User: The target is a phage head closure protein from Sphingomonas.

Target sequence: MPLRPGDLRQRVTIQEVSETLNAGGGKTKAWNDVATVWAQVTPSSGGEAFAQGVARNTQFYKVLIRYRAGVTPRNRMVWNGQPLNIRTCSDPDGTREALQMMAESGSPEPA

Starting nanobody, numbered sequentially along the chain: EVQLVESGGGLVQAGGSLRLSCAASGRTIDIGIMGWFRQAPGKERTFVARINGYSDRPYYADSVKGRFTISRDNAKNTVYLQMNSLKPEDTAIYYCAALDLSGLTKIKNYWGQGTQVTVSS

The predicted pose of the binder on its target:
Amino acid sequence: MPLRPGDLRQRVTIQEVSETLNAGGGKTKAWNDVATVWAQVTPSSGGEAFAQGVARNTQFYKVLIRYRAGVTPRNRMVWNGQPLNIRTCSDPDGTREALQMMAESGSPEPA
Amino acid sequence: EVQLVESGGGLVQAGGSLRLSCAASGRTIDIGIMGWFRQAPGKERTFVARINGYSDRPYYADSVKGRFTISRDNAKNTVYLQMNSLKPEDTAIYYCAALDLSGLTKIKNYWGQGTQVTVSS
């Protein structure tokens, strides 16, 4: 799917989990920034049933960026200070021009 | 097309336990989120618990936290709700739900027919 520069007007920071061993032999996990990129961020419909019932405000977003290898649902994004938990990633037409994601807003998901 | 089939409901005394099951059948899909809702008589359907498919991270309504446990068997496309320390307030029709997040633009919602849970005092 071709992308024009004007299609992507938001900034999102892509994050990954890193693990380190602590002094007691356990693991410490953190979200580390991978890149900050231009994105289109659009609210999605159809997920309202799961938006209630926890101490979290949940909204699904379609997020569109220029193609980038290595982004998976184990990654997370931050948009306007808000964590967006990646639920799906796809290259919509297989041309490696765009990466489309469905993301869920809410409290940061622990690593 | 996905179909959700609940089982495991029934009558139980307060303090007892039940385990609900919800099997997803039809086409094999990577369902991103599965969960449970309940509807007490005369009330709106409310959230109980959900589980994210890729992380198996559970989320619970405050009213059931510590008493209910959601889990998932990915090989069987089945989600379970273990309900312990049941109270009369837990009496409801329990519905399984799933979100198919594999679509590009629109989230598809799936619902089961429901299974009755009755907790006597």

Expert: All structures and binding outcomes here are computed predictions, not laboratory measurements.

User: What does N109I do in the binder's CDR3?

Expert: It is predicted to be harmless, with no clear benefit. N109 only brushes target G46 and G47, whereas isoleucine reaches target F50. Binder T105 gains a backbone hydrogen bond to target S45, but packing against target G47 and A49 is lost. These shifts may cancel, and the starting design remains the parent.

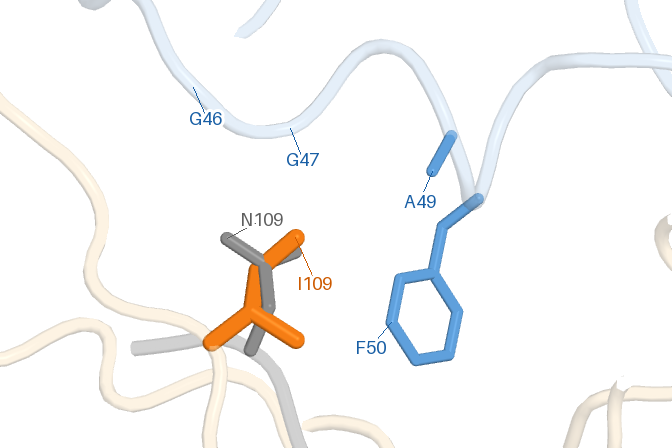
N109I, with the old side chain gray, the new one orange, and target G46, G47, A49 and F50 blue. Only one of the repeated predictions is pictured each time, with dashes for its possible hydrogen bonds; the description keeps to bonds found in a majority of the models.

User: What about R50L, in CDR2?

Expert: The modelled interface deteriorates. Binder R50 lies against target F50 and forms a salt bridge with target E104, despite the positive target R87 nearby. Leucine cannot make that bridge, a plausible cause, although the mutant has no reliable modelled position.

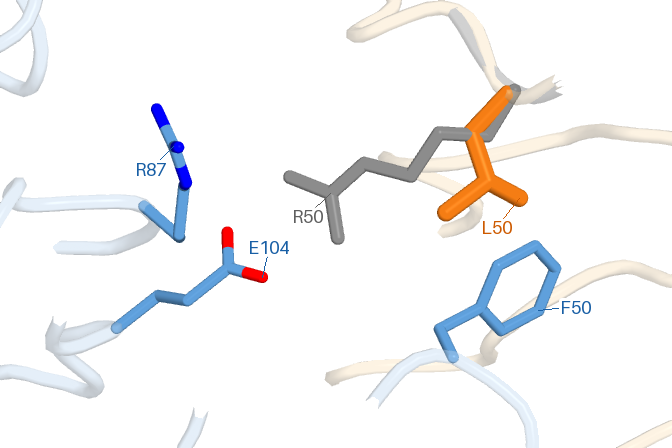
R50L overlaid on the parent's pose, with target F50, R87 and E104.

User: How does G35D/N52D/Y54D fare?

Expert: It is predicted to be very harmful. In the parent, G35 in CDR1 grazes target F50, while in CDR2, N52 grazes target R87 and E109 and Y54 rests on target P73 and R74. The mutant's placement is uncertain. Losing the ring or putting charge beside target F50 could hurt, but neither effect is isolated.

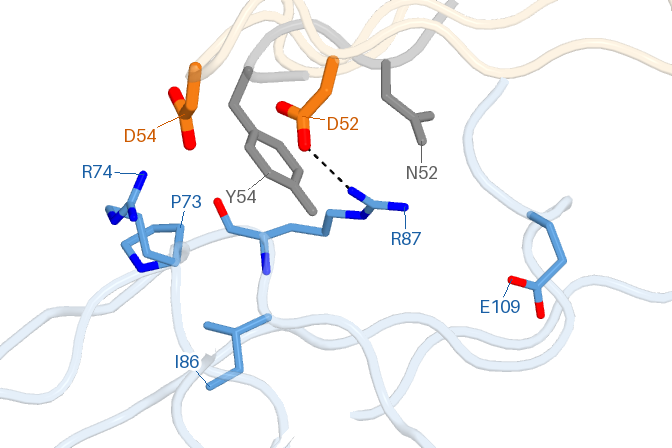
Y54D and N52D near target P73, R74, R87 and E109.

User: And R50H/R57F/T105Y/N109S?

Expert: This combination is predicted to diminish binding. It removes the arginine that pairs with target E104, replaces CDR2's R57 against target E109 and P110, and alters two lightly engaged CDR3 residues. No dependable pose emerges, so the missing salt bridge is only a suspect.

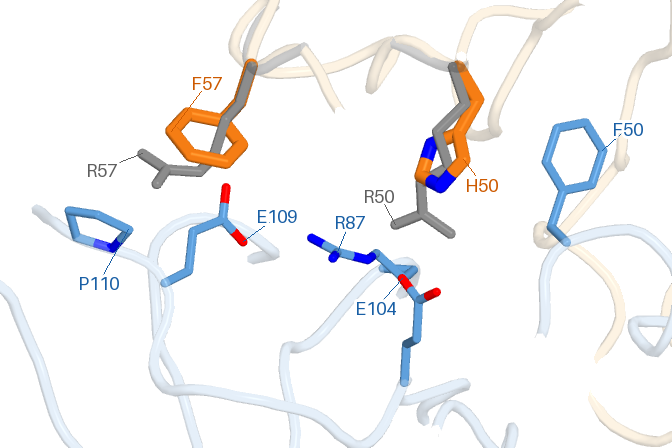
R50H and R57F overlaid on the parent's pose, with target F50, E104, E109 and P110.

User: What happens with R50G alone?

Expert: It is predicted to be harmful. Glycine has no side chain to cover target F50 or reach target E104, and the binder cannot be placed confidently. Since leucine also falls short, hydrophobic bulk seems insufficient to replace arginine.

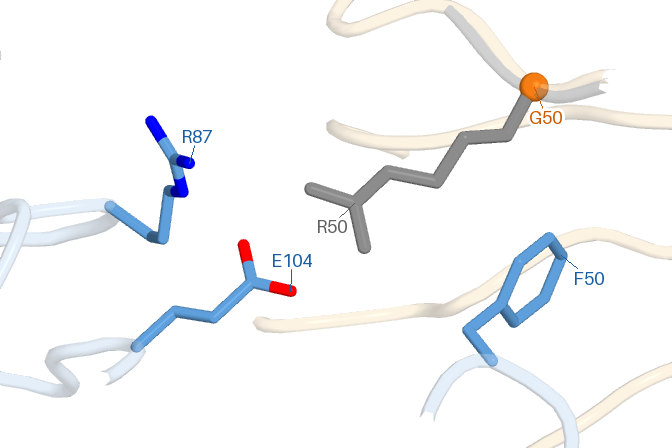
R50G superimposed on the parent's pose, beside target F50, R87 and E104.

User: What about R50Q/N52D/Y59I, all in CDR2?

Expert: Again the modelled interface deteriorates. Glutamine can form hydrogen bonds but lacks the charge to pair with target E104. Binder Y59, which skims target V54, R87 and E109, also loses its ring. With the new contacts unresolved and N52 changed too, the blame cannot be divided.

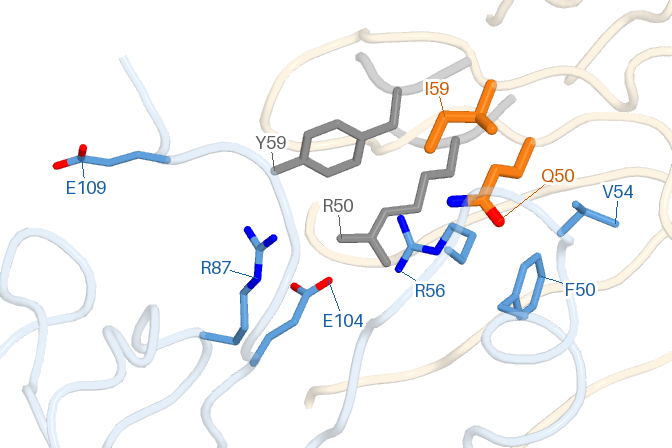
R50Q and Y59I with target F50, V54, R87, E104 and E109.

User: What does N52E do?

Expert: Predicted binding is essentially unchanged. Where asparagine hardly meets target R87, glutamate lies against it and forms a salt bridge. It also approaches the negative target E104, and that repulsion may offset the gain. The starting design is still the parent.

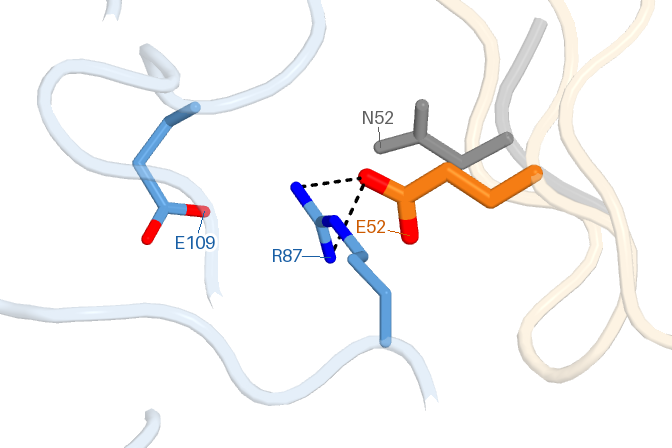
N52E beside target R87 and E109.

User: And T105L, in CDR3?

Expert: The modelled interface improves, and this mutant becomes the parent. Threonine only grazes target S44 and Q100. Leucine packs against target T42 and K62, while its backbone hydrogen-bonds to that of target S45. Neighboring binder L104 also gains a backbone hydrogen bond to target S44. The longer nonpolar side chain may seat the loop by covering the hydrocarbon parts of those target threonine and lysine residues.

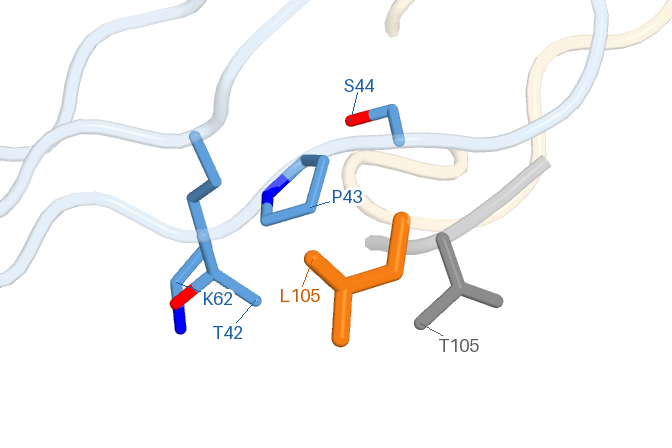
T105L with target T42, P43, S44 and K62, the old binder overlaid on the new pose.

User: How does L105I compare?

Expert: It is predicted to diminish binding, so leucine stays. Isoleucine keeps the hydrogen bonds to target S45 but loses the packing on target T42 and K62, and binder F47 loses its packing on target V54. Shape appears to matter: isoleucine, like threonine, branches next to the backbone, while leucine carries its bulk farther out.

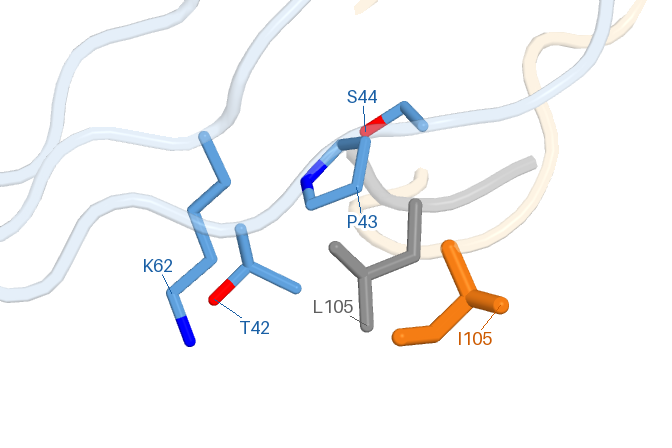
L105I near target T42, P43, S44 and K62.

User: What about R57Y?

Expert: This mutation is predicted to be helpful and is carried forward. In the current parent, R57 makes only glancing contact with target E109, P110 and A111. Tyrosine settles against target E109 and P110, probably because a flat aromatic ring suits the proline surface better than a flexible arginine does.

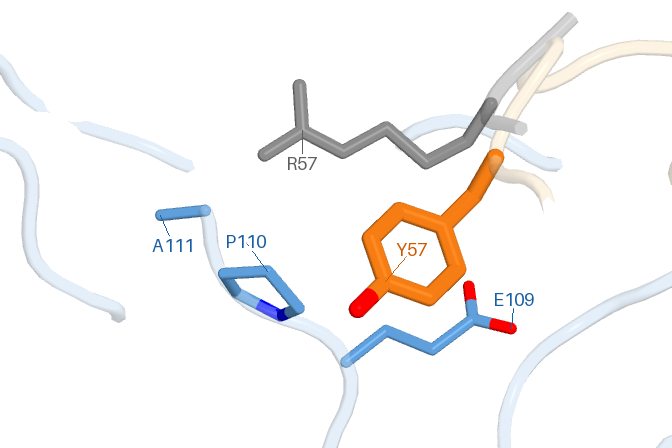
R57Y beside target E109, P110 and A111.

User: What comes of N52S/G53W/L101F/L104M?

Expert: Together they are predicted to boost binding, and all four enter the parent. In CDR2, S52 trades a hydrogen bond with target E109 for one with target R87, while W53 makes no lasting target contact. In CDR3, F101 covers the same target F60, R87, T88 and M102 as leucine, perhaps more fully. M104 keeps its contacts with target S44 and Q100 and shifts from target M102 to K62. No single mutation can take the credit.

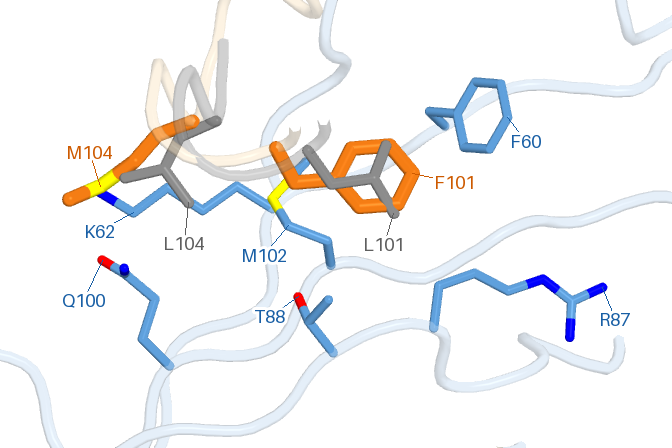
L101F and L104M with target F60, K62, R87, T88, Q100 and M102.

User: And Y54D/S55T/Y57K/N109R?

Expert: The modelled interface deteriorates sharply. In the parent, Y54 rests on target P73 and T88, Y57 rests on target E109 and P110, and the S55 backbone bonds to target R74. Both rings give way to charged groups, and position 109 gains a charge near the nonpolar target A49 and F50. Lost packing is a reasonable guess, but there is no trustworthy pose to confirm it.

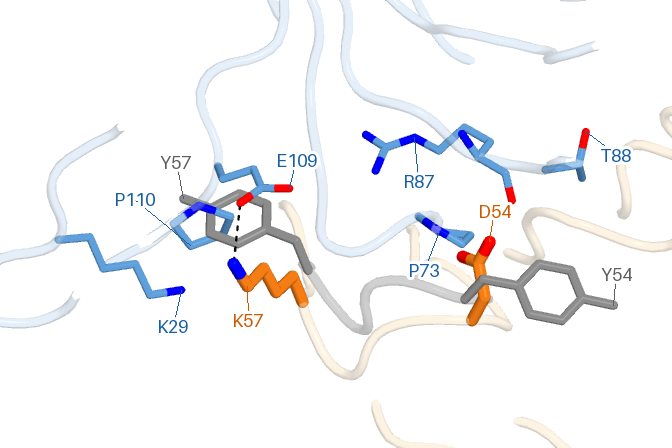
Y54D and Y57K near target P73, R87, T88, E109 and P110.

User: How does G32S/K106R/I107L do?

Expert: It is predicted to be helpful and becomes the parent. In CDR1, S32 packs against target R87 and hydrogen-bonds to its backbone, where glycine scarcely touches. In CDR3, R106 brushes target S45 as lysine does, and L107 preserves the contacts with target S44, S45, G46 and F60. Elsewhere, binder R50 and S55 gain hydrogen bonds to the target, while S52 loses its own. S32 shows the clearest local change, though its effect is not isolated.

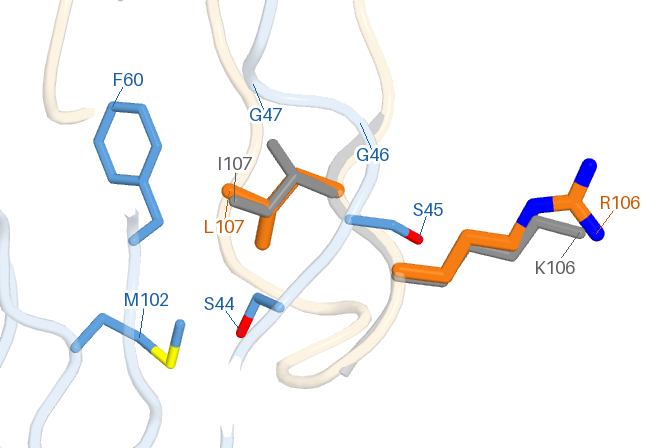
I107L and K106R with target S44, S45, G46 and F60.

User: What about M104Y?

Expert: The modelled interface holds about level, and the parent keeps methionine. Tyrosine retains the contacts with target S44, Q100 and M102, adding packing on target K62 and hydrogen bonds to target S90 and Q100. The contacts do not explain why this brings no gain.

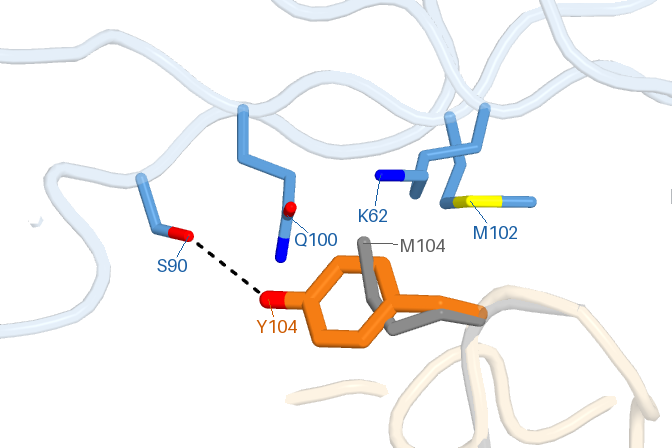
M104Y among target K62, S90, Q100 and M102.

User: What does S32A/R50I/Y59H/M104A do?

Expert: It is predicted to diminish binding greatly. A32 loses the hydrogen bond and packing with target R87. I50 still touches target F50 and V54, but loses the salt bridge to target E104 and the bond to the target F50 backbone. H59 lets go of target E109, and A104 no longer covers target Q100 and M102. Any of these losses could contribute.

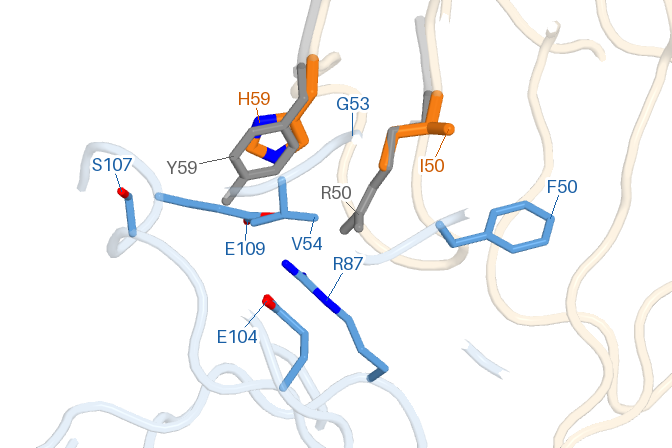
R50I and Y59H with target F50, V54, R87, E104 and E109.

User: And R50I by itself?

Expert: Even alone, it is predicted to be very harmful. Isoleucine cannot reproduce arginine's bonds to target E104 and the target F50 backbone, and this mutant finds no convincing pose. The result supports the inference that position 50 needs arginine's reach and charged tip.

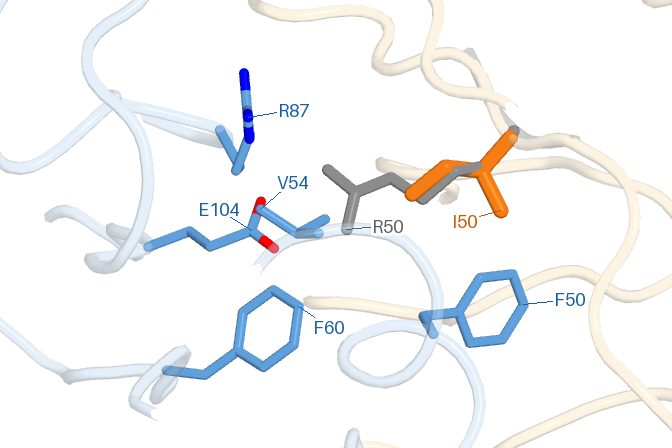
R50I overlaid on the parent's pose, with target F50, V54, R87 and E104.

User: What about D30G/Y57R/P58T/R106K?

Expert: The modelled interface deteriorates, so the parent stands. Binder positions 30 and 58 have no steady target contact before or after, and 106 still only brushes target S45. R57 gains a salt bridge to target E109 and a hydrogen bond to the target P110 backbone, but loses tyrosine's packing on that proline. Binder S32 and I33 also disengage from target R87. The new polar contacts apparently fail to repay these losses.

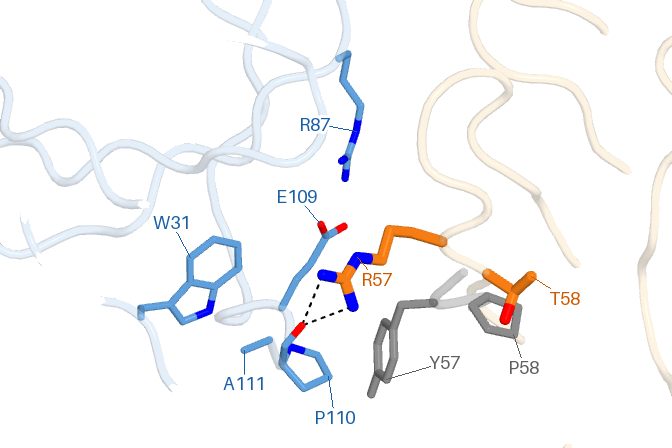
Y57R and P58T near target E109, P110 and A111.

User: Which design comes out best overall?

Expert: The one carrying G32S/N52S/G53W/R57Y/L101F/L104M/T105L/K106R/I107L. Its predicted binding is far better than the starting design's, and its interface is modelled with confidence.

Its sequence is: EVQLVESGGGLVQAGGSLRLSCAASGRTIDISIMGWFRQAPGKERTFVARISWYSDYPYYADSVKGRFTISRDNAKNTVYLQMNSLKPEDTAIYYCAALDFSGMLRLKNYWGQGTQVTVSS

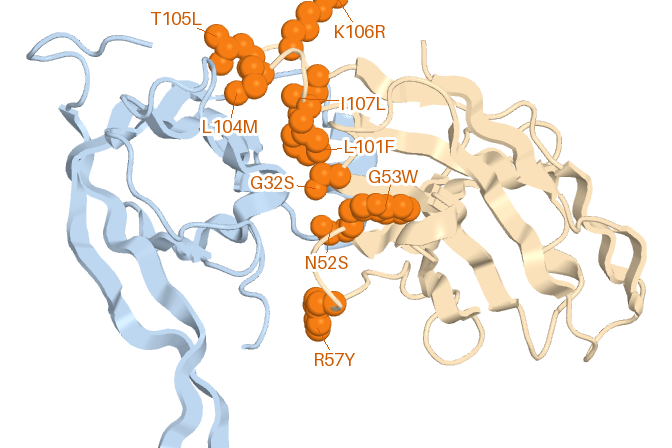
The whole final complex, with the target pale blue, the binder pale orange and side chains that differ from the start as orange spheres.

User: What does this target want from a binder?

Expert: The predictions favor a hydrophobic center, with binder I33, F37, A97, L99, F101 and L107 covering target F50 and F60. Beside it they favor arginine at binder position 50, paired with target E104. Every mutant that replaces it fares worse.

In CDR3, they favor backbone hydrogen bonds from positions 105 and 107 to target S45, with leucine at 105 to reach target T42 and K62. Binder position 104 accepts methionine or tyrosine. In CDR2, they favor tyrosine at 57 against target P110. Binder Y54 against target P73, the small polar S32 and S52 around target R87, and the aromatic F101 are supported only by combined mutations.

The predictions argue against threonine or isoleucine at binder position 105 and, less directly, against exchanging the CDR2 tyrosines at 54 and 57 for charged residues. An added salt bridge or hydrogen bond is not enough by itself, as N52E and M104Y make such contacts without improving predicted binding.